The binder covered a largely helical surface of an addiction module antidote protein from Nitrobacteraceae, where tyrosines and aliphatic side chains lay among charged residues. Every structure and binding effect described here was computed, not measured.

Target sequence: MTKIKQHDAAEYLDSPETIAAYITKALESGDPSLIAMAIGVAARAKGIGEVAEKVGLSRENLYLSLGGEAKPEFSTILKVLQAVEIGLIARPAQNQAASKGEADGLVETVDLLRPHIDSR

The starting design was a 65-residue minibinder with two helices joined by a loop: SLSEEERERRIEELAARGYSPLAPAFEKRESGEDPEERFRKFLRRIRRQAEILADVLEEKERRAQ

Predicted complex (target, then binder):
Amino acid sequence: MTKIKQHDAAEYLDSPETIAAYITKALESGDPSLIAMAIGVAARAKGIGEVAEKVGLSRENLYLSLGGEAKPEFSTILKVLQAVEIGLIARPAQNQAASKGEADGLVETVDLLRPHIDSR
Amino acid sequence: SLSEEERERRIEELAARGYSPLAPAFEKRESGEDPEERFRKFLRRIRRQAEILADVLEEKERRAQ
Repeated sequence: MTKIKQHDAAEYLDSPETIAAYITKALESGDPSLIAMAIGVAARAKGIGEVAEKVGLSRENLYLSLGGEAKPEFSTILKVLQAVEIGLIARPAQNQAASKGEADGLVETVDLLRPHIDSR
Repeated sequence: SLSEEERERRIEELAARGYSPLAPAFEKRESGEDPEERFRKFLRRIRRQAEILADVLEEKERRAQ
């Protein structure tokens, strides 16, 4: 018997309000890859098999479509949102946040998985 | 509320949890991109997503106080 499943950020999406807030923040980023990935986390929180069935895709295809590298059709996005019971509401755009210019991108791409290097 | 160090630790934990579910699919998918560049982009997206989730959780915790 498996004692512990592999941890998933989806475990933190424990309420409809948290799911909606997460997807809203991803939408505000304006990055299609981040938006798809956030919706993918919501789909996993709901149950990837249940969502795939409702959307009409295989589990593998749904998983890959929302992994951040694919370019899913917008119709797929809408079906997944419906399956996870999230509605979209449009509002006028607010003023853009401060520029996301090159000065703001100082974090290295591999810092999160870099071995501890304090002794090197 | 959270110190910078505590927030960074949370982001790193959330990033690991974001990485683990997607890593098999990422490794399986064929790509024409430079493998190192592709991997760096993947990690950047994982980190950015972890930052967003951290912000959401902090807001949720603040409202609960």

Each step mutated the reference, meaning the best design so far, and was judged against it.

## Step 1: P21M and R29T

In the binder's first helix, Pro21 lay against target Asp8 and Arg44, its backbone hydrogen-bonded to Tyr63. Arg29, in the loop, touched target Glu69 and Ala70. With P21M and R29T, the design was predicted to be a much stronger binder, and it became the reference.

Met21 kept the proline's partners, while Thr29 retained only Glu69. Binder Leu22 now reached target Met37, and Pro24 and Ala25 engaged Tyr63. Removing a proline may have let the helix settle more closely, though neither mutation was tested alone.

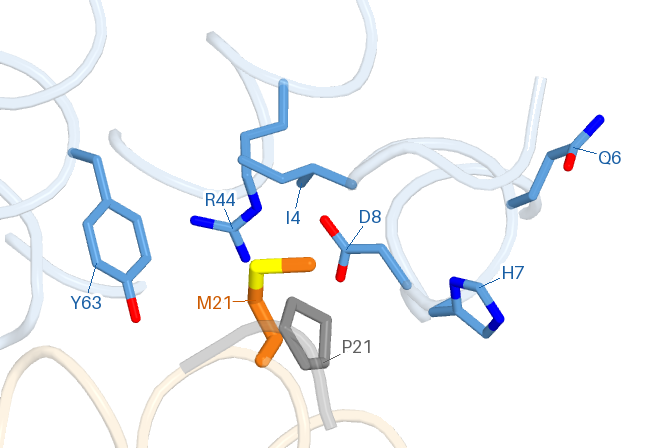
P21M near target Asp8, Arg44 and Tyr63, with the old side chain gray, the new one orange and target residues blue. Here and below, any dashes link polar atoms that lie close in one sampled model; the text follows the consensus of the predictions, so the two can differ.

## Step 2: P24F

Binder Pro24, in the first helix, rested on target Tyr63. For P24F, the computed verdict was weaker binding than the reference.

Phe24 contacted target Glu60 and Leu64 instead, and binder Ala25 lost its packing and backbone hydrogen bond with Tyr63. The large ring probably disturbed a close fit around that tyrosine.

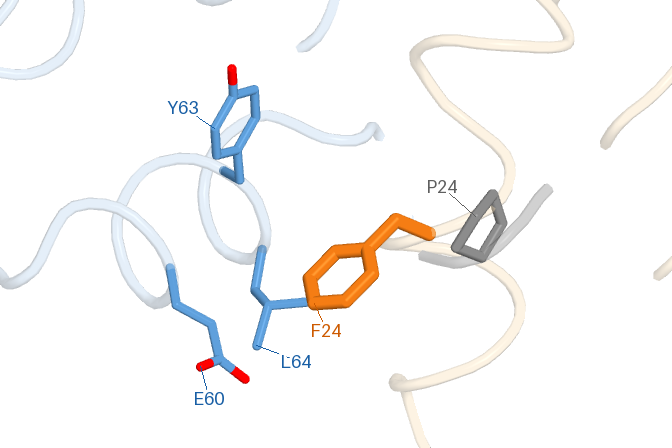
P24F with target Glu60, Tyr63 and Leu64.

## Step 3: M21L and R38H

Binder Met21 touched target Asp8, Arg44 and Tyr63, while Arg38, in the second helix, formed a salt bridge with target Glu69. In the predictions, M21L with R38H seemed highly unfavorable to binding.

Leu21 lost Asp8, and His38 offered Glu69 only a hydrogen bond. Either the branched leucine's shorter reach or the missing charge pair could have been responsible.

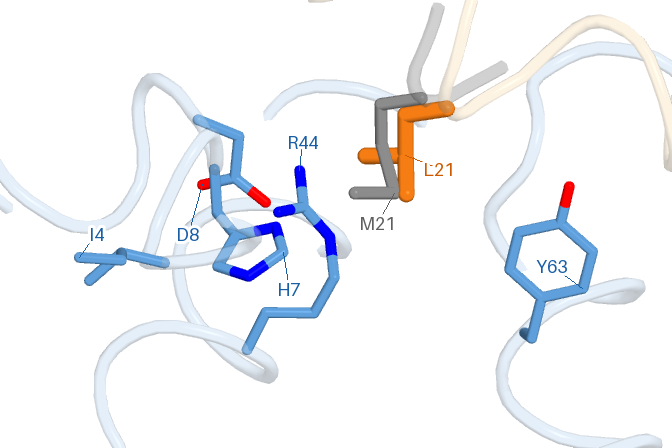
M21L beside target Asp8, Arg44 and Tyr63.

## Step 4: Q49W

Gln49, in the binder's second helix, hydrogen-bonded to target Tyr22 and touched Met37. Per the model, Q49W probably lowered affinity a great deal.

Trp49 kept a hydrogen bond to Tyr22 and spread across target Ala9, Leu34, Met37 and Val41. These contacts did not explain the loss, although the indole may have been too bulky to fit comfortably.

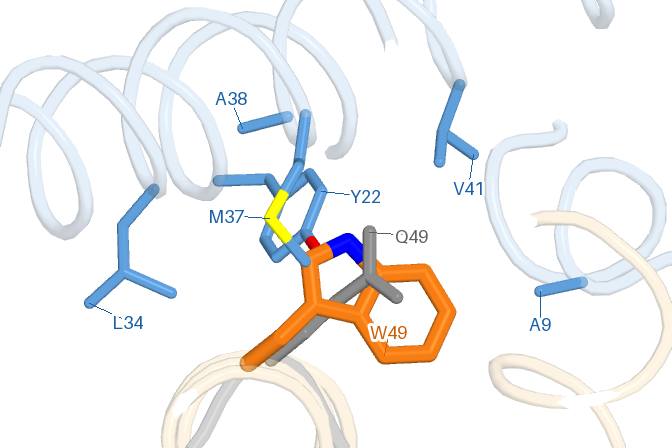
Q49W among target Ala9, Tyr22, Leu34, Met37 and Val41.

## Step 5: M21E and Q49W

Binder Met21 lay by target Asp8 and Arg44, and Gln49 by Tyr22 and Met37. The variant combining M21E and Q49W was modelled as a weaker binder than the reference.

Trp49 sat much as before, while Glu21 gave up Asp8 and formed a salt bridge with Arg44. The setback was milder than with Q49W alone, so that charge pair may have partly compensated.

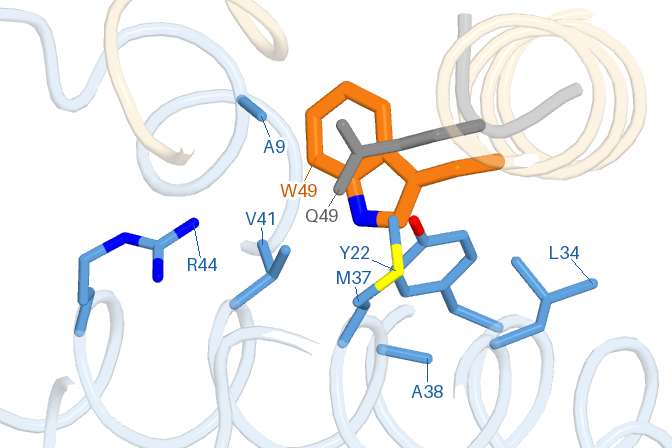
Q49W in the double mutant, with target Tyr22, Leu34, Met37 and Arg44.

## Step 6: K28D and L53K

Lys28, in the binder's first helix, paired with target Glu60 and touched Leu64. Leu53, in the second, lay against target Ala9, Leu13 and Tyr22. Predicted binding for K28D with L53K fell far below the reference.

The variant could not be placed reliably, so its contacts were unknown. An acid facing Glu60 and a charge in a hydrophobic patch were both plausible liabilities.

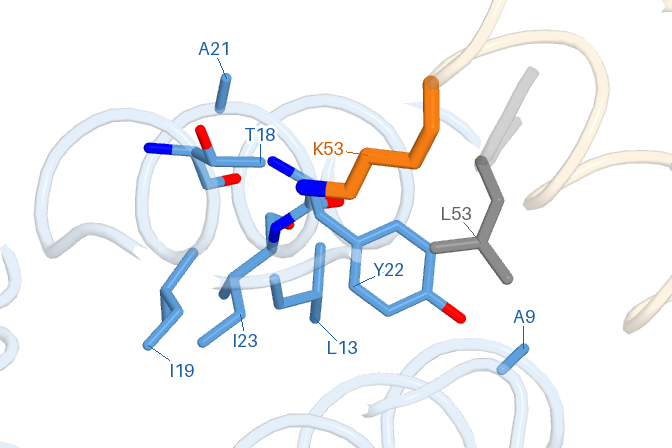
L53K, laid onto the earlier design's pose, near target Ala9, Leu13 and Tyr22.

## Step 7: I52P and V56F

Ile52 and Val56, a turn apart in the binder's second helix, both touched target Tyr22 and Lys25, and Val56 also met Ala21. Together, I52P and V56F appeared very damaging to computed binding.

Again no trustworthy binding mode emerged. Proline lacks the amide hydrogen needed in mid-helix, and phenylalanine may have crowded a space suited to valine.

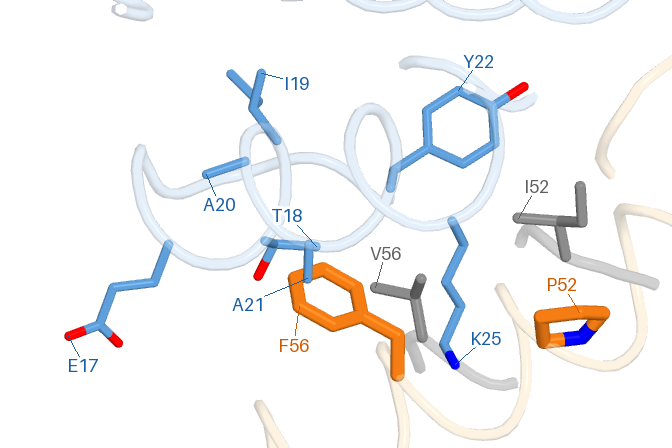
V56F and I52P, laid onto the earlier design's pose, facing target Ala21, Tyr22 and Lys25.

## Step 8: L14H and F42L

Leu14, in the binder's first helix, leaned on target Tyr12, while Phe42, in the second, only grazed Glu69. The model suggested that L14H with F42L sharply reduced affinity.

Both new residues kept the same partners, and binder Leu53 gained Tyr12, so the contacts offered no clear explanation. A more polar neighbor for Tyr12, or poorer packing within the binder, might have contributed.

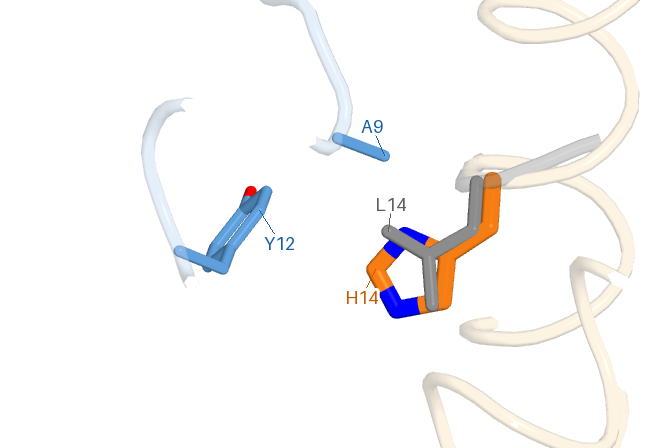
L14H beside target Ala9 and Tyr12.

## Step 9: Q49L

Binder Gln49 still hydrogen-bonded to target Tyr22 and touched Met37. The Q49L variant was predicted to bind more strongly, and it became the reference.

Leu49 gave up the hydrogen bond and nestled against target Leu34, Met37 and Ala38. Binder Phe42 also reached Met37, and Arg45 reached Leu34. This pocket apparently preferred a medium-sized hydrophobic side chain to either a polar amide or a bulky indole.

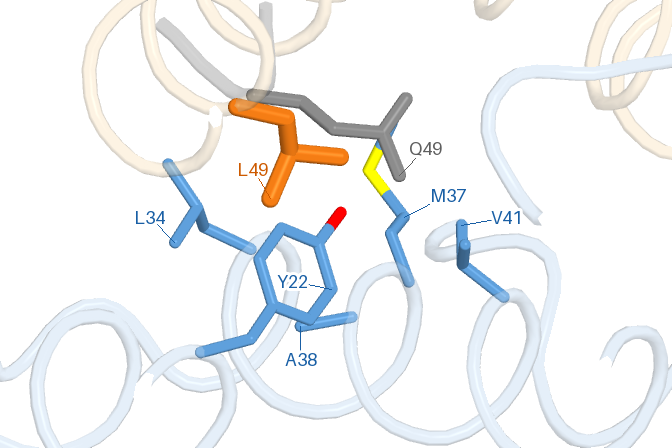
Q49L among target Tyr22, Leu34, Met37 and Ala38.

## Step 10: A25G

Ala25, in the binder's first helix, touched target Tyr63 and Leu64 and made a backbone hydrogen bond to Tyr63. For A25G, the computed verdict was essentially no change, and the reference stayed.

Gly25 only brushed those two residues, suggesting that the alanine's contacts had contributed little.

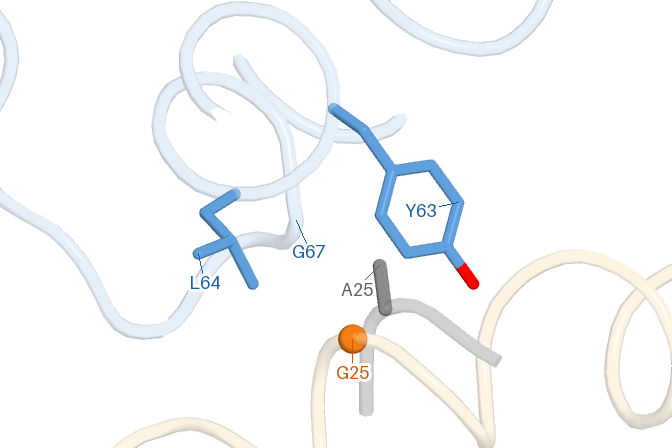
A25G near target Tyr63, Leu64 and Gly67.

## Step 11: E13S

Glu13, in the binder's first helix, made only glancing contact with target Tyr12. In the model, E13S seemed inconsequential for binding and was not retained.

Ser13 had no lasting partner on the target. The position probably lay too far toward the edge for this change to matter.

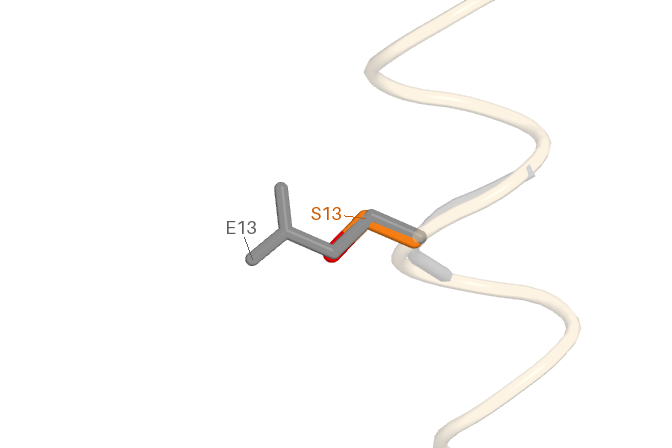
E13S, with the old binder laid onto the new pose and no target residue close enough to draw.

## Step 12: R45N and I52V

In the binder's second helix, Arg45 formed a salt bridge with target Asp31 and ran along Ser33, Leu34 and Met37. Ile52 touched target Tyr22, Lys25 and Ala26. Per the model, R45N with I52V probably cut affinity severely.

Asn45 lost Asp31 and Ser33, Val52 lost Ala26, and binder Pro24 left target Tyr63. Both replacements were shorter, and either loss of reach could have mattered.

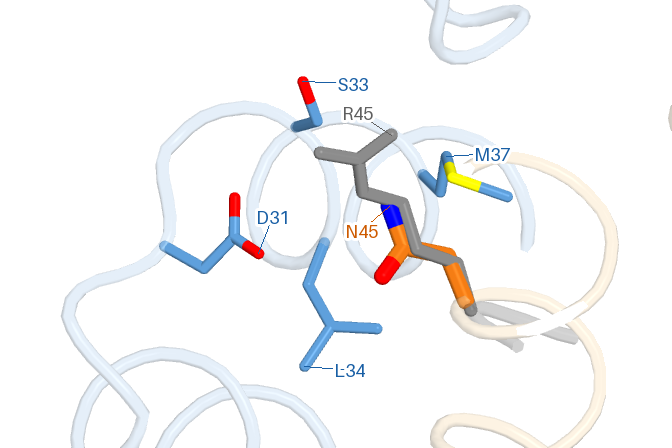
R45N with target Asp31, Ser33, Leu34 and Met37.

## Step 13: L49A and L57F

Binder Leu49 sat among target Leu34, Met37 and Ala38, and Leu57, farther along the helix, touched Tyr12. With L49A and L57F, the design was expected to be a far weaker binder.

Ala49 scarcely reached target Tyr22 and Leu34, while Phe57 stayed on Tyr12. Binder Arg10 gained Tyr12, but Pro24 and Ala25 lost their packing against Tyr63. An underfilled pocket was a likely cause, although L57F could have shared the blame.

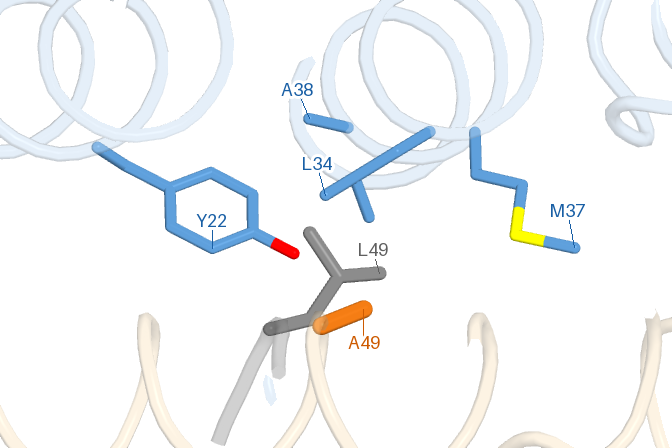
L49A with target Tyr22, Leu34, Met37 and Ala38.

## Step 14: E12L and G18H

In the binder's first helix, Glu12 had no consistent target contact, and Gly18 just skimmed target Ala9. Predicted binding improved with E12L and G18H, and the pair entered the reference.

Leu12 met target Glu108, Thr109 and Leu112. His18 lay against Ala9 and hydrogen-bonded to Tyr22, the partner that Gln49 had once served. Binder Arg40 and Leu43 also picked up target Leu106 and Val110, respectively. Both mutations put little-used positions to work, so either could have supplied the gain.

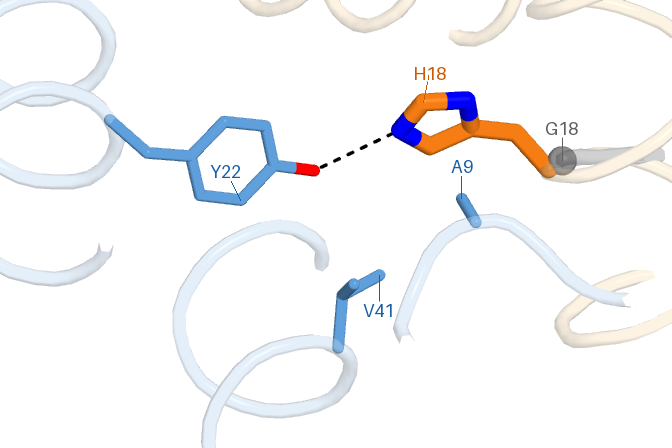
G18H, with the old binder laid onto the new pose, near target Ala9, Tyr22 and Val41.

## Step 15: Y19F and F26L

In the binder's first helix, Tyr19 touched target Leu113 and Ile117, and Phe26 touched Glu69. Y19F with F26L seemed to make no real difference to computed binding, so the reference stood.

Phe19 kept its partners and added target His116, while Leu26 stayed by Glu69. Unless opposing effects cancelled, neither the hydroxyl at 19 nor the ring at 26 was essential.

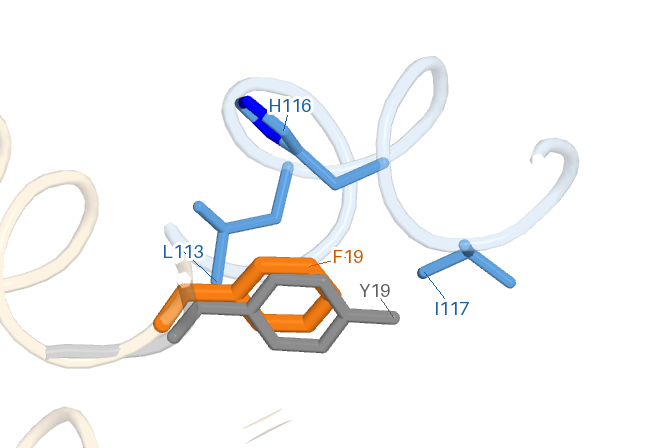
Y19F against target Leu113, His116 and Ile117.

## Step 16: L22F and L49F

Binder Leu22, in the first helix, and Leu49 both touched target Met37, with Leu49 also meeting Leu34 and Ala38. The model indicated that L22F with L49F probably lowered affinity.

Phe22 added target Val41 and Gly67, and Phe49 added Tyr22. However, binder Phe42 lost Met37, and Arg45 lost both Leu34 and Met37. The larger rings may have displaced their neighbors.

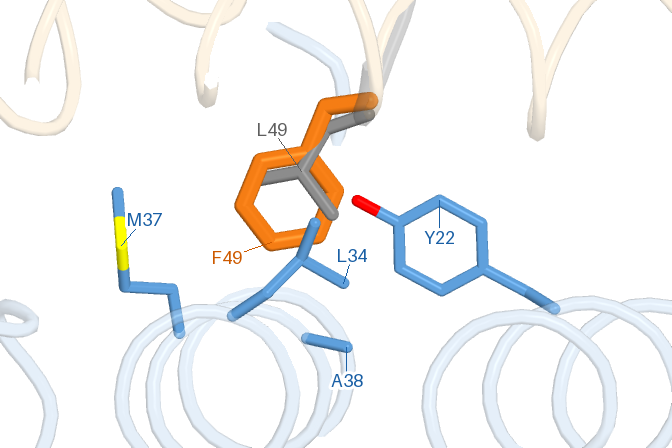
L49F among target Tyr22, Leu34, Met37 and Ala38.

## Step 17: L49F and L53Q

Binder Leu49 occupied its pocket, and Leu53, one turn along, spanned target Tyr12 and Tyr22. The variant carrying L49F and L53Q was predicted to bind much more weakly.

Phe49 traded Leu34 for Tyr22, Gln53 kept only Tyr12, and binder Phe42 again lost target Met37. Crowding at 49 and polarity at 53 were both plausible causes.

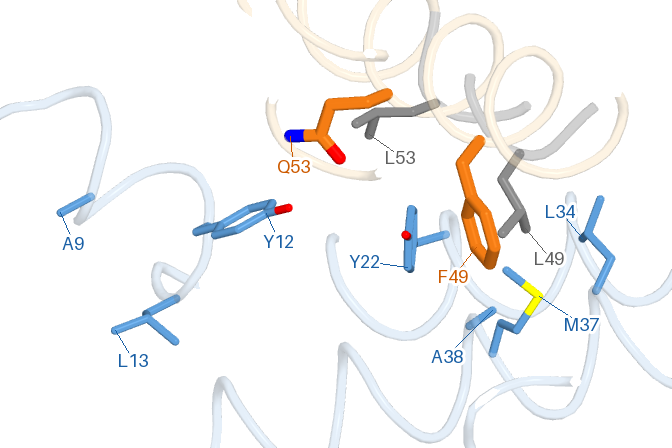
L49F and L53Q near target Tyr12, Tyr22, Leu34, Met37 and Ala38.

## Step 18: P24R and R47Q

Binder Pro24 touched target Tyr63, and Arg47, in the second helix, lay along Gly105 and Thr109. For P24R with R47Q, the computed verdict was a large loss of binding.

Arg24 still met Tyr63, but Gln47 found no stable partner and the binder shifted. Its Met21 lost the hydrogen bond to Tyr63, while Arg40 and Leu43 left target Leu106 and Val110. Either mutation might have triggered the movement.

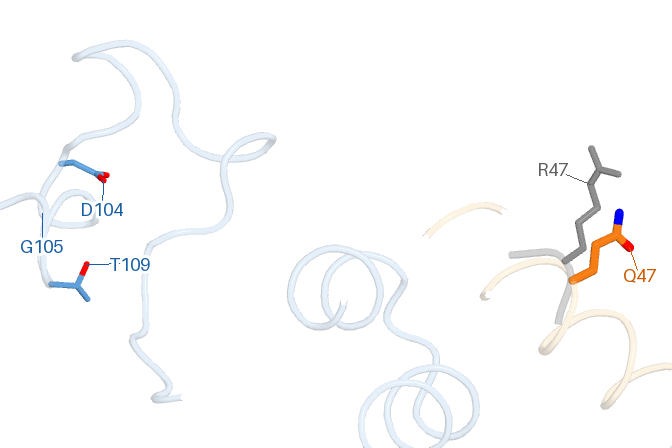
R47Q near target Asp104, Gly105 and Thr109.

## Step 19: F42V and L49R

Binder Phe42 and Leu49 both contacted target Met37, and Leu49 also touched Leu34 and Ala38. In the predictions, F42V with L49R appeared strongly unfavorable to binding.

The model could not settle on a placement. Burying arginine in a hydrophobic pocket was probably costly, and the smaller valine may have left a gap.

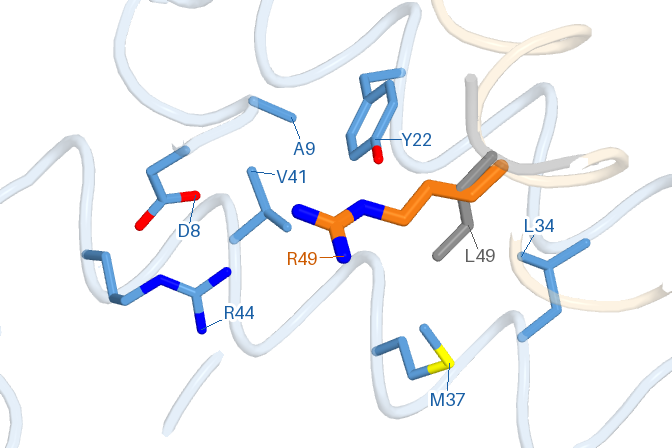
L49R, with target Tyr22, Leu34, Met37 and Arg44.

## What the predictions favored

The best design was the reference from step 14, carrying E12L, G18H, P21M, R29T and Q49L. It was predicted to bind far better than the start, with a confidently modelled interface.

Final sequence: SLSEEERERRILELAARHYSMLAPAFEKTESGEDPEERFRKFLRRIRRLAEILADVLEEKERRAQ

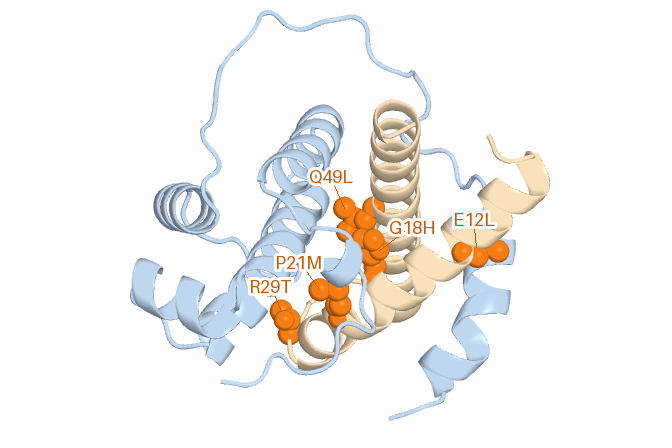
The final complex, with the target pale blue, the binder pale orange and side chains that differ from the start as orange spheres.

The clearest preference was for leucine at binder position 49, against target Leu34, Met37 and Ala38. Tryptophan there was unfavorable by itself, and alanine, phenylalanine and arginine appeared only in pairs that lost ground. Around that pocket, the predictions favored keeping aliphatic residues at binder positions 52, 53 and 56, along target Tyr22, and leucine at 22, on Met37.

On the first helix, the favored design had methionine at 21 near target Arg44, compact proline at 24 on Tyr63, histidine at 18 bonding to Tyr22, and leucine at 12 against Leu112. It also kept binder Arg38 and Arg45 opposite target Glu69 and Asp31, and Arg47 along Thr109. Apart from position 24, this evidence came from paired mutations and was less certain. Binder positions 13, 19, 25 and 26 tolerated the substitutions tried.

The predictions argued against oversized rings at binder positions 24 and 49 and, more tentatively, against charges in hydrophobic patches, proline within the second helix, and shortening the arginines that reached the target. Side chains that suited the available space fared better than those that simply touched more of it.